# Editing a nanobody against Leptospira LBJ_1240

A phenylalanine, followed along its β-strand by an arginine and a lysine, marks one face of LBJ_1240, a UPF0235 protein from Leptospira borgpetersenii serovar Hardjo-bovis. This protein was the target for a 122-residue nanobody.

Target sequence: MKFTVRVKPNSKKIFFRKEEDGSVTIAVREPALEGKANEAVIETISREMKIPKRKIRIVSGEKGKKKTIEIDP

Starting nanobody: QVQLQESGGGLVQAGGSLRLSCAKSGRTSSISAMGWFRQAPGKEREFVAAINLWFDVTNYADSVKGRFTILRDKGMNTAYLQMNSLEPEDTAVYYCAATRLLSVNEEAFDFWGQGTQVTVSS

Predicted starting complex, target first:
């Protein structure tokens, strides 16, 4: 399964939600530095969805705020 | 803005089954998970089950695993709680809940229905 998220770095609150316009936002505390935000995105999805981290990958947009996520069956 | 209406409660004998329904209405396009909680007389409200409406990921309280199943329809307007092998200890007011968070964790829920009574007689 693939979906796209908009990442909000440097957030005081951590959240993972669907917006009214159908877009999906992930807010993380970490800065937009390479690797740190990506790690936080995977951790947040894993914790909130109860999905093992090994099933979660960022398949595009690793350096941008708009990332495509793939979750294995 | 978001309104939740439960139905399907009632009286049932131990060992029996009921299916609860919850319809959401209003500004529901951002609702991403639905769940069920219950409150017995003199007790705190407790988590029963939740379903993520995007991926169909579920979470159940240990006390209901294997007996209850949370379901939703394709239109994402209605969630169900199929309750099998009911016991007198399942007697409670059952509340539908919803959240905009993509979460199945019990602390995520902030929209609530009015509740429906389920009574399980021995």
């Amino acid at each position: 399964m693939k979906f796209t998220v908009r990442v909000k770095p440097n957030s005081k609150k951590i959240f993972f939600r669907k917006e009214e316009d159908g877009s999906v936002t992930i807010a993380v505390r970490e800065p937009a530095l390479e690797g740190k935000a990506n790690e936080a995105v995977i951790e947040t999805i894993s914790r909130e969805m109860k999905i093992p981290k090994r099933k979660i990958r960022i398949v595009s947009g690793e350096k941008g705020k708009k990332k495509t996520i793939e979750i294995d069956p | 803005q978001v309104q939740l209406q439960e139905s399907g409660g009632g009286l049932v004998q131990a060992g029996g089954s009921l299916r609860l329904s919850c319809a959401k209405s209003g500004r529901t396009s951002s609702i991403s998970a639905m769940g069920w909680f219950r409150q017995a007389p003199g007790k705190e409200r407790e988590f029963v089950a939740a379903i993520n409406l995007w991926f169909d990921v579920t979470n159940y309280a240990d006390s209901v695993k294997g007996r209850f199943t949370i379901l939703r329809d394709k239109g994402m307007n209605t969630a169900y709680l199929q309750m099998n092998s009911l016991e007198p200890e399942d007697t409670a007011v059952y509340y539908c809940a919803a959240t905009r968070l993509l979460s199945v964790n019990e602390e995520a829920f902030d929209f609530w229905g009015q509740g429906t009574q389920v009574t399980v007689s021995s």

All structures and binding outcomes here were computed, and none was measured. Residues are numbered sequentially along each chain, without an antibody numbering scheme. A script chose the edits, and each mutant was compared with its parent, the best design up to that point. The starting nanobody could not be placed reliably on the target.

## S30D/N52L/R100K/L102P

The first mutant changed binder Ser30 in CDR1, Asn52 in CDR2, and Arg100 and Leu102 in CDR3, none of which had a known partner. It underperformed in silico and was discarded. Its position on the target remained uncertain, so no contact explained the loss.

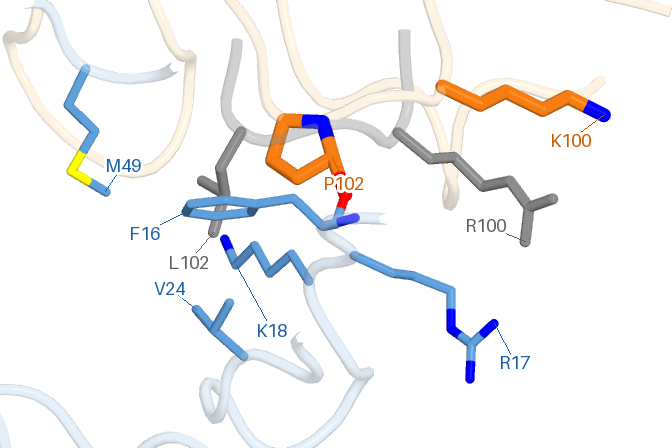
L102P and R100K near target Phe16, Arg17, Lys18, Val24 and Met49, with old side chains gray, new ones orange and target residues blue. Throughout, dashed lines are the polar contacts of just the one model drawn; the discussion ignores those that don't recur across predictions.

## S30E/N59W/L101S/V104E

These edits added acids to CDR1 and CDR3, put tryptophan in CDR2 and replaced binder Leu101 with serine, all at positions without established contacts. The mutant was predicted to bind more weakly and was dropped. Again, no dependable interface emerged.

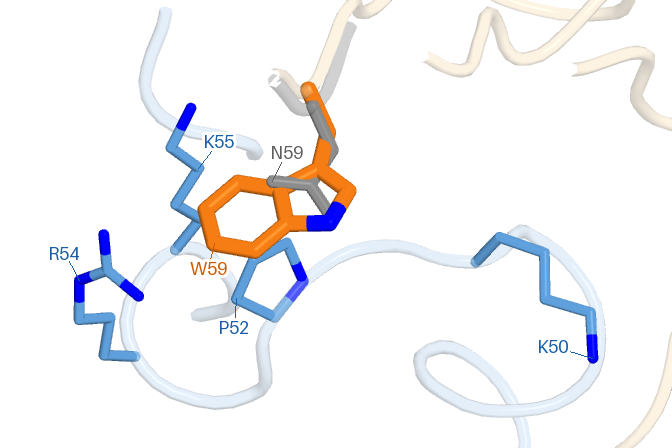
N59W near target Lys50, Pro52, Arg54 and Lys55, with the parent laid onto the mutant's pose.

## R100N

Binder Arg100, whose partners were unknown, became a smaller, neutral asparagine. The edit was predicted to be tolerated, with no real gain, and the parent was retained. The binding mode stayed unresolved.

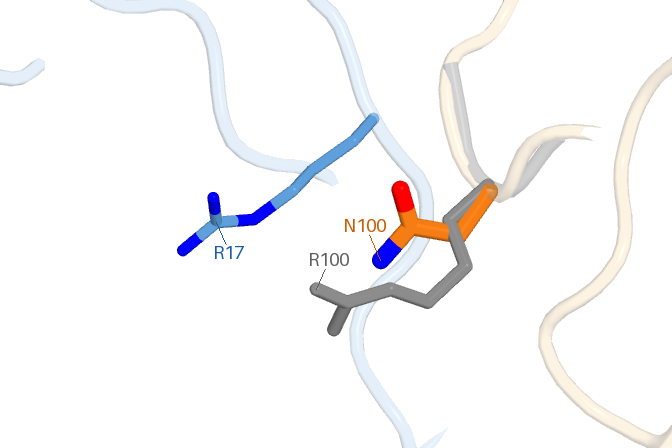
R100N beside target Arg17.

## F55N/L102P/S103N/V104L

Binder Phe55 in CDR2 lost its ring, and three consecutive CDR3 residues changed; none had defined contacts. The combination was predicted to be damaging and was set aside. Without a credible complex, the cause could not be traced.

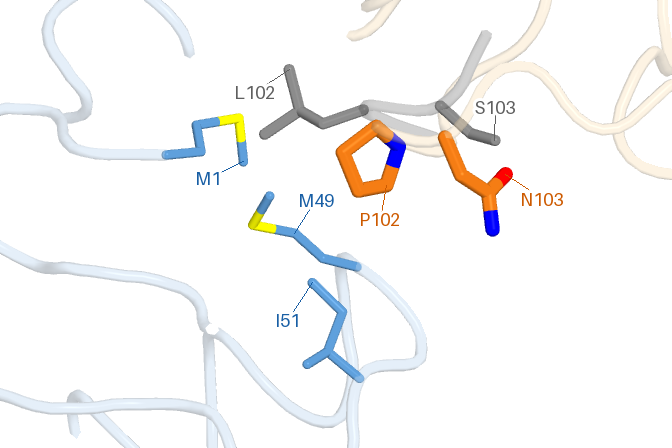
L102P and S103N near target Met1, Met49 and Ile51, with the parent superimposed on the mutant's pose.

## S29L/R100V/S103Y

More hydrophobic side chains replaced binder Ser29 in CDR1 and Arg100 and Ser103 in CDR3, which had no assigned partners. This mutant underperformed in silico and was not kept. The added nonpolar surface produced no convincing pose.

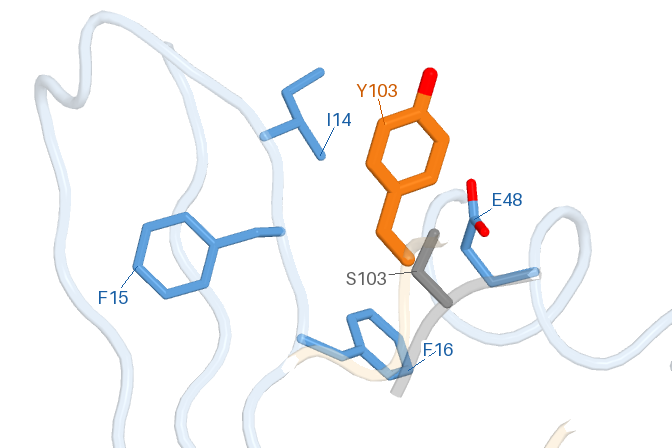
S103Y near target Ile14, Phe15, Phe16 and Glu48, with the parent overlaid on the mutant's pose.

## W54F/L101E/A108S

Binder Trp54 in CDR2 became a smaller aromatic, while Leu101 and Ala108 in CDR3 became polar. Their original contacts were unknown. Weaker binding was predicted, and the parent stood. The model was too uncertain to suggest a reason.

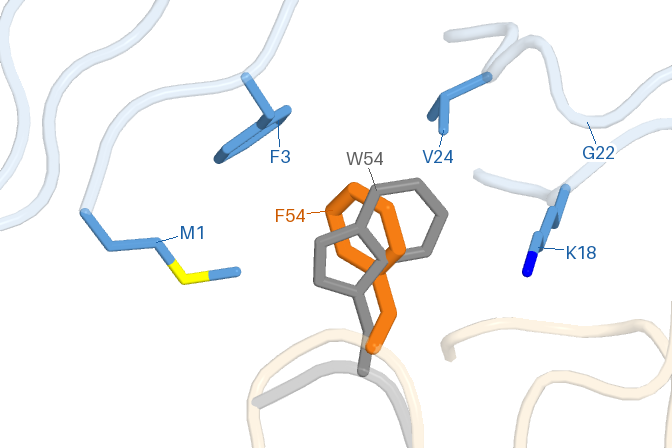
W54F near target Met1, Phe3, Lys18, Gly22 and Val24.

## R27S/S30P/S32V/N52R

Three CDR1 edits accompanied an arginine at binder position 52, again with no known contacts at stake. The set was predicted to be damaging and was rejected. This mutant also lacked an interpretable interface.

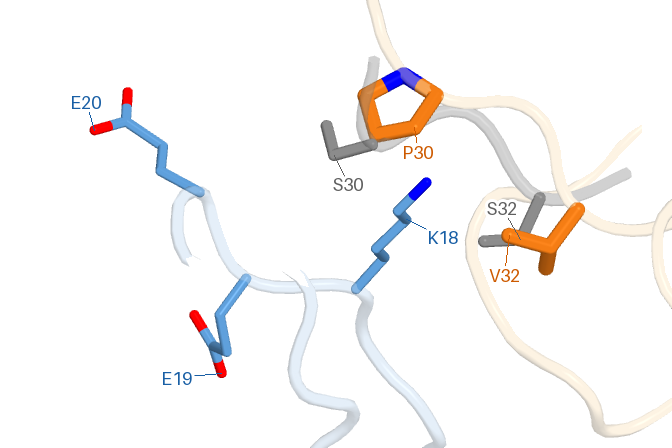
S30P and S32V near target Lys18, Glu19 and Glu20.

## W54V/F55W/N105R

Binder Trp54 shrank to valine, Phe55 grew to tryptophan, and Asn105 in CDR3 became arginine. None had been reliably located against the target. The mutant outperformed the starting design in silico and became the parent.

A defined interface now appeared. Binder Trp55 packed against target Met1, Phe3, Phe16, Val24 and Met49, a nonpolar patch well suited to a broad indole ring, while Val54 only grazed target Lys18. Binder Arg105 formed a salt bridge with Glu48 on the target's helix, although it also lay against the like-charged Arg47. Hydrophobic burial and charge pairing plausibly both helped, but the edits were not tested separately.

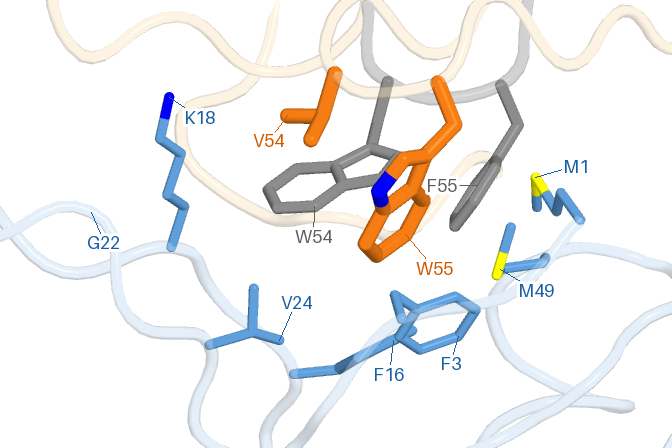
F55W and W54V with target Met1, Phe3, Phe16, Lys18, Val24 and Met49.

## L101F/L102A/S103E/R105L

In the parent's CDR3, Leu101 brushed target Phe16 and Arg17. Binder Leu102 packed on target Phe16, Arg17 and Val24 and made a backbone hydrogen bond with Phe16. Binder Ser103 hydrogen-bonded to target Glu48, the salt-bridge partner of Arg105. With all four replaced, the mutant was predicted to bind far more weakly and was discarded.

No reliable pose survived. Alanine probably gave up packing, while Glu103 and Leu105 may have exchanged attraction to target Glu48 for repulsion.

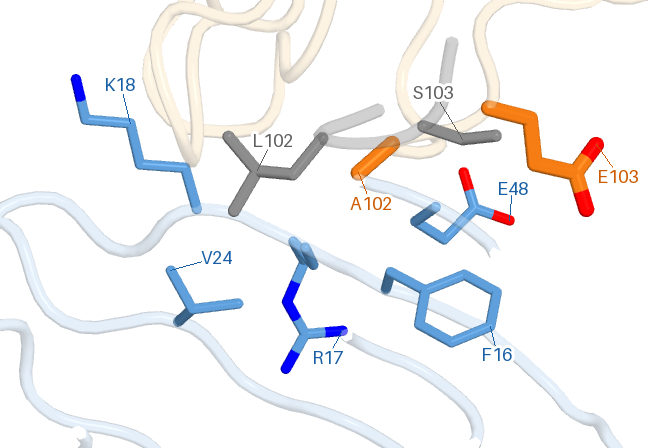
L102A and S103E near target Phe16, Arg17, Lys18, Val24 and Glu48.

## L102W

Binder Leu102, lying against target Phe16, Arg17 and Val24, was changed alone to tryptophan. The edit was predicted to be severely damaging, so leucine stayed. The complex could no longer be modelled with confidence. An indole may be too bulky where the binder's backbone must approach the target strand closely enough to hydrogen-bond.

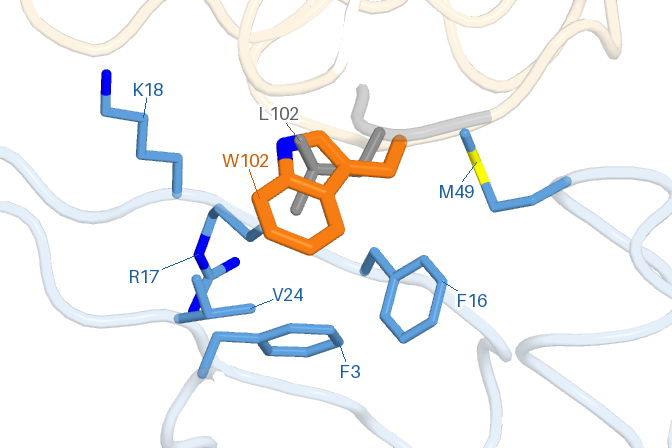
L102W among target Phe3, Phe16, Arg17, Lys18, Val24 and Met49.

## S30I/S32Q/V57I/R100N

Binder Ser30 had no persistent contact, Ser32 lightly touched target Lys18, and Arg100 skimmed target Arg17. Binder Val57 in CDR2 packed on target Met1 and Met49. The mutant was predicted to bind more tightly, and all four edits were carried forward.

Binder Gln32 packed on target Lys18 and hydrogen-bonded to its backbone, while Ile57 extended its packing to target Ile51. Binder Ile30 found no steady partner, Asn100 still only skimmed target Arg17, and Leu102 lost its contact with target Val24. The longer reach of Gln32 and Ile57 was a plausible source of the gain, though neither was isolated.

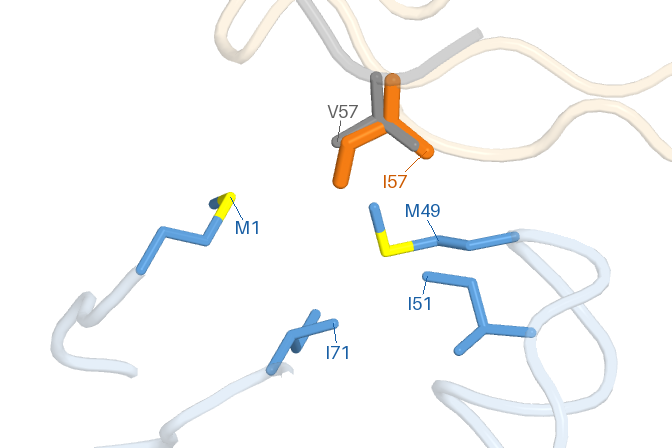
V57I beside target Met1, Met49, Ile51 and Ile71.

## I31V

Binder Ile31 in CDR1, which had no lasting target contact, was shortened to valine. The edit was predicted to be tolerated but brought no advantage, and it was not adopted. Valine made no steady contact either, consistent with a position outside the interface.

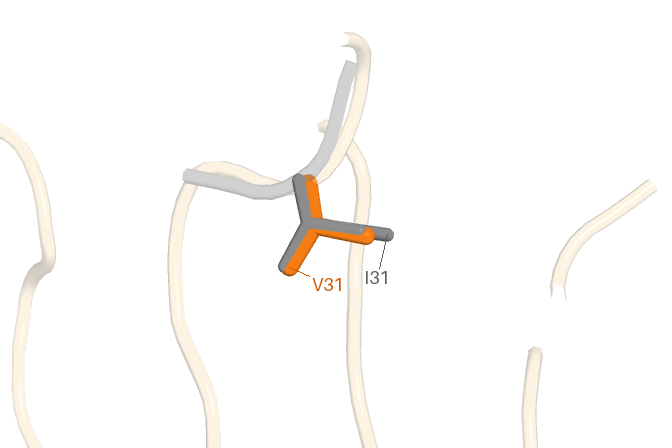
I31V, with no target residue near enough to be drawn.

## A33V

Binder Ala33, also in CDR1 and without a steady target partner, was enlarged to valine. This mutant outperformed the parent by a large margin in silico and replaced it.

Val33 made no persistent target contact, so direct interactions did not explain the gain. Its branched side chain may have steadied the binder's loops, including neighbouring Gln32.

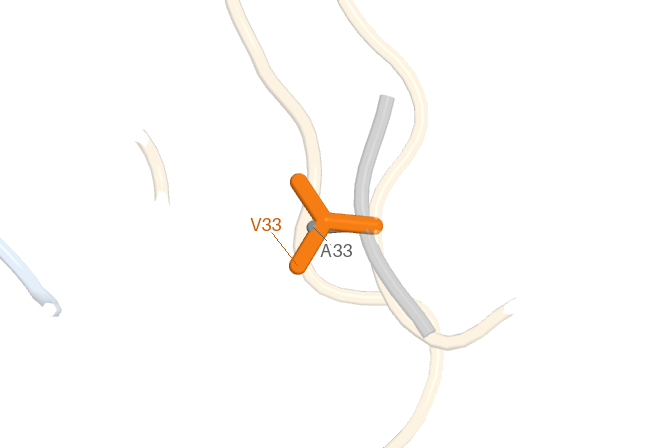
A33V, with no target residue within drawing distance.

## I57F

Binder Ile57, which in this parent packed only on target Met1, became phenylalanine. Predicted binding was essentially unchanged, and isoleucine was retained. The ring reached target Met49 and Ile51 as well as Met1. This edge of the patch apparently had room for a larger group without rewarding it.

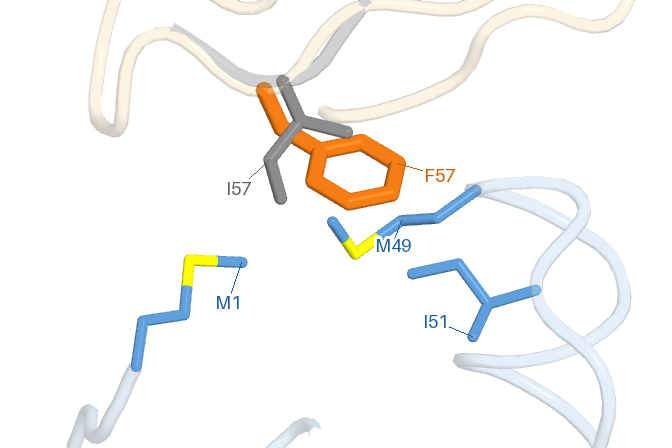
I57F against target Met1, Met49 and Ile51.

## L102F/V104I/R105H

Binder Leu102 packed on target Phe16 and Arg17, and Val104 on target Met49 and Lys50; their backbones hydrogen-bonded to those of Phe16 and Glu48, respectively. Binder Arg105 held the salt bridge to Glu48. The mutant underperformed badly in silico and was dropped.

Both backbone bonds persisted, and binder Phe102 added contacts with target Lys18 and Val24. However, binder Ile104 lost target Met49, and His105 traded the salt bridge for a hydrogen bond to the backbone of target Arg47. Binder Gln32 also lost its packing on target Arg17 and its bond to the Lys18 backbone. Crowding by the ring and loss of the charge pair may both have contributed.

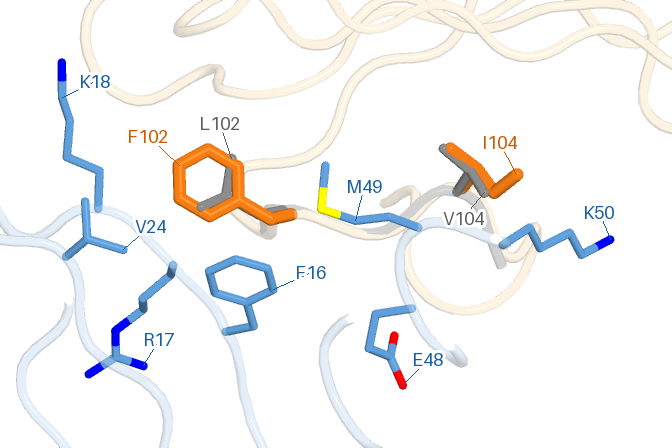
L102F and V104I with target Phe16, Arg17, Lys18, Val24, Glu48, Met49 and Lys50.

## N59Y/S103K/V104I

Binder Asn59 in CDR2 hydrogen-bonded to the backbone of target Met49. Binder Ser103 and Val104 both bonded to target Glu48, and Val104 packed on Met49 and Lys50. Replacing all three was predicted to weaken binding greatly, and the parent was kept.

The mutant had no trustworthy pose. Lysine might have been expected to suit Glu48, but three larger side chains probably disrupted the short hydrogen bonds and close fit around the target's helix.

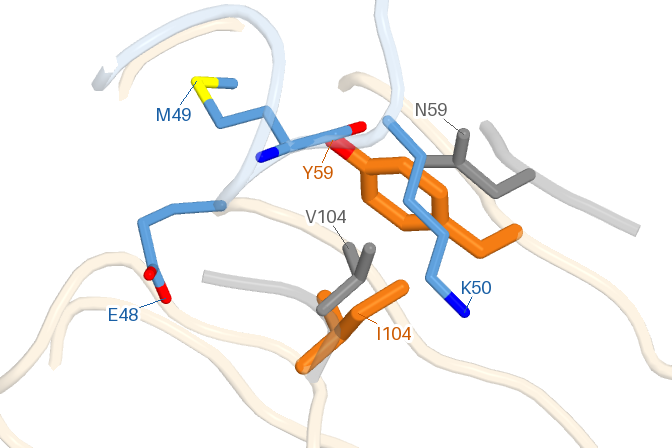
V104I and N59Y near target Glu48, Met49 and Lys50.

## What the predictions favored

The best design was the A33V mutant, carrying S30I/S32Q/A33V/W54V/F55W/V57I/R100N/N105R. It far outperformed the starting nanobody in silico and had a confidently modelled interface.

Final nanobody: QVQLQESGGGLVQAGGSLRLSCAKSGRTSIIQVMGWFRQAPGKEREFVAAINLVWDITNYADSVKGRFTILRDKGMNTAYLQMNSLEPEDTAVYYCAATNLLSVREEAFDFWGQGTQVTVSS

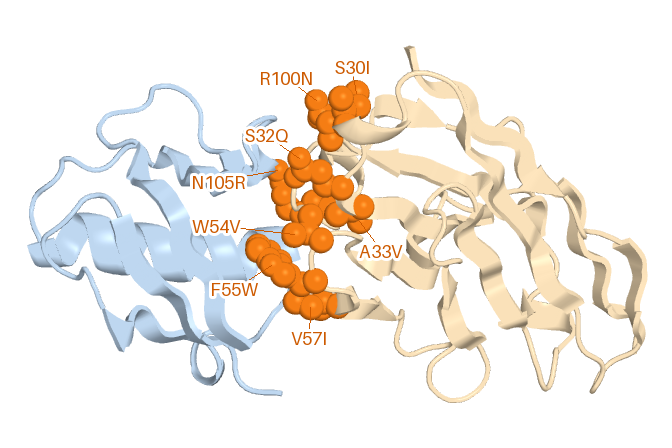
The final complex, with the target pale blue, the binder pale orange and side chains that differ from the start shown as orange spheres.

The predictions favored a large aromatic, tryptophan, at binder position 55 to cover target Met1, Phe3, Phe16, Val24 and Met49. Beside it, the favored designs had a small valine at 54 and either isoleucine or phenylalanine at 57. Binder Gln32 and Asn59 supplied amide side chains that bonded to the target backbone at Lys18 and Met49. Valine was strongly preferred to alanine at 33, despite making no steady contact.

In CDR3, the models favored medium aliphatic residues, Leu102 and Val104, whose backbones bonded to target Phe16 and Glu48, with Leu101 resting on target Arg17. A small hydroxyl at 103 and a long positive side chain at 105 complemented Glu48. The clearest edit to avoid was tryptophan at 102. Grouped edits also cautioned against other size changes at 102, bulkier residues at 59, 103 and 104, and removal of Arg105, although their separate costs remained unknown.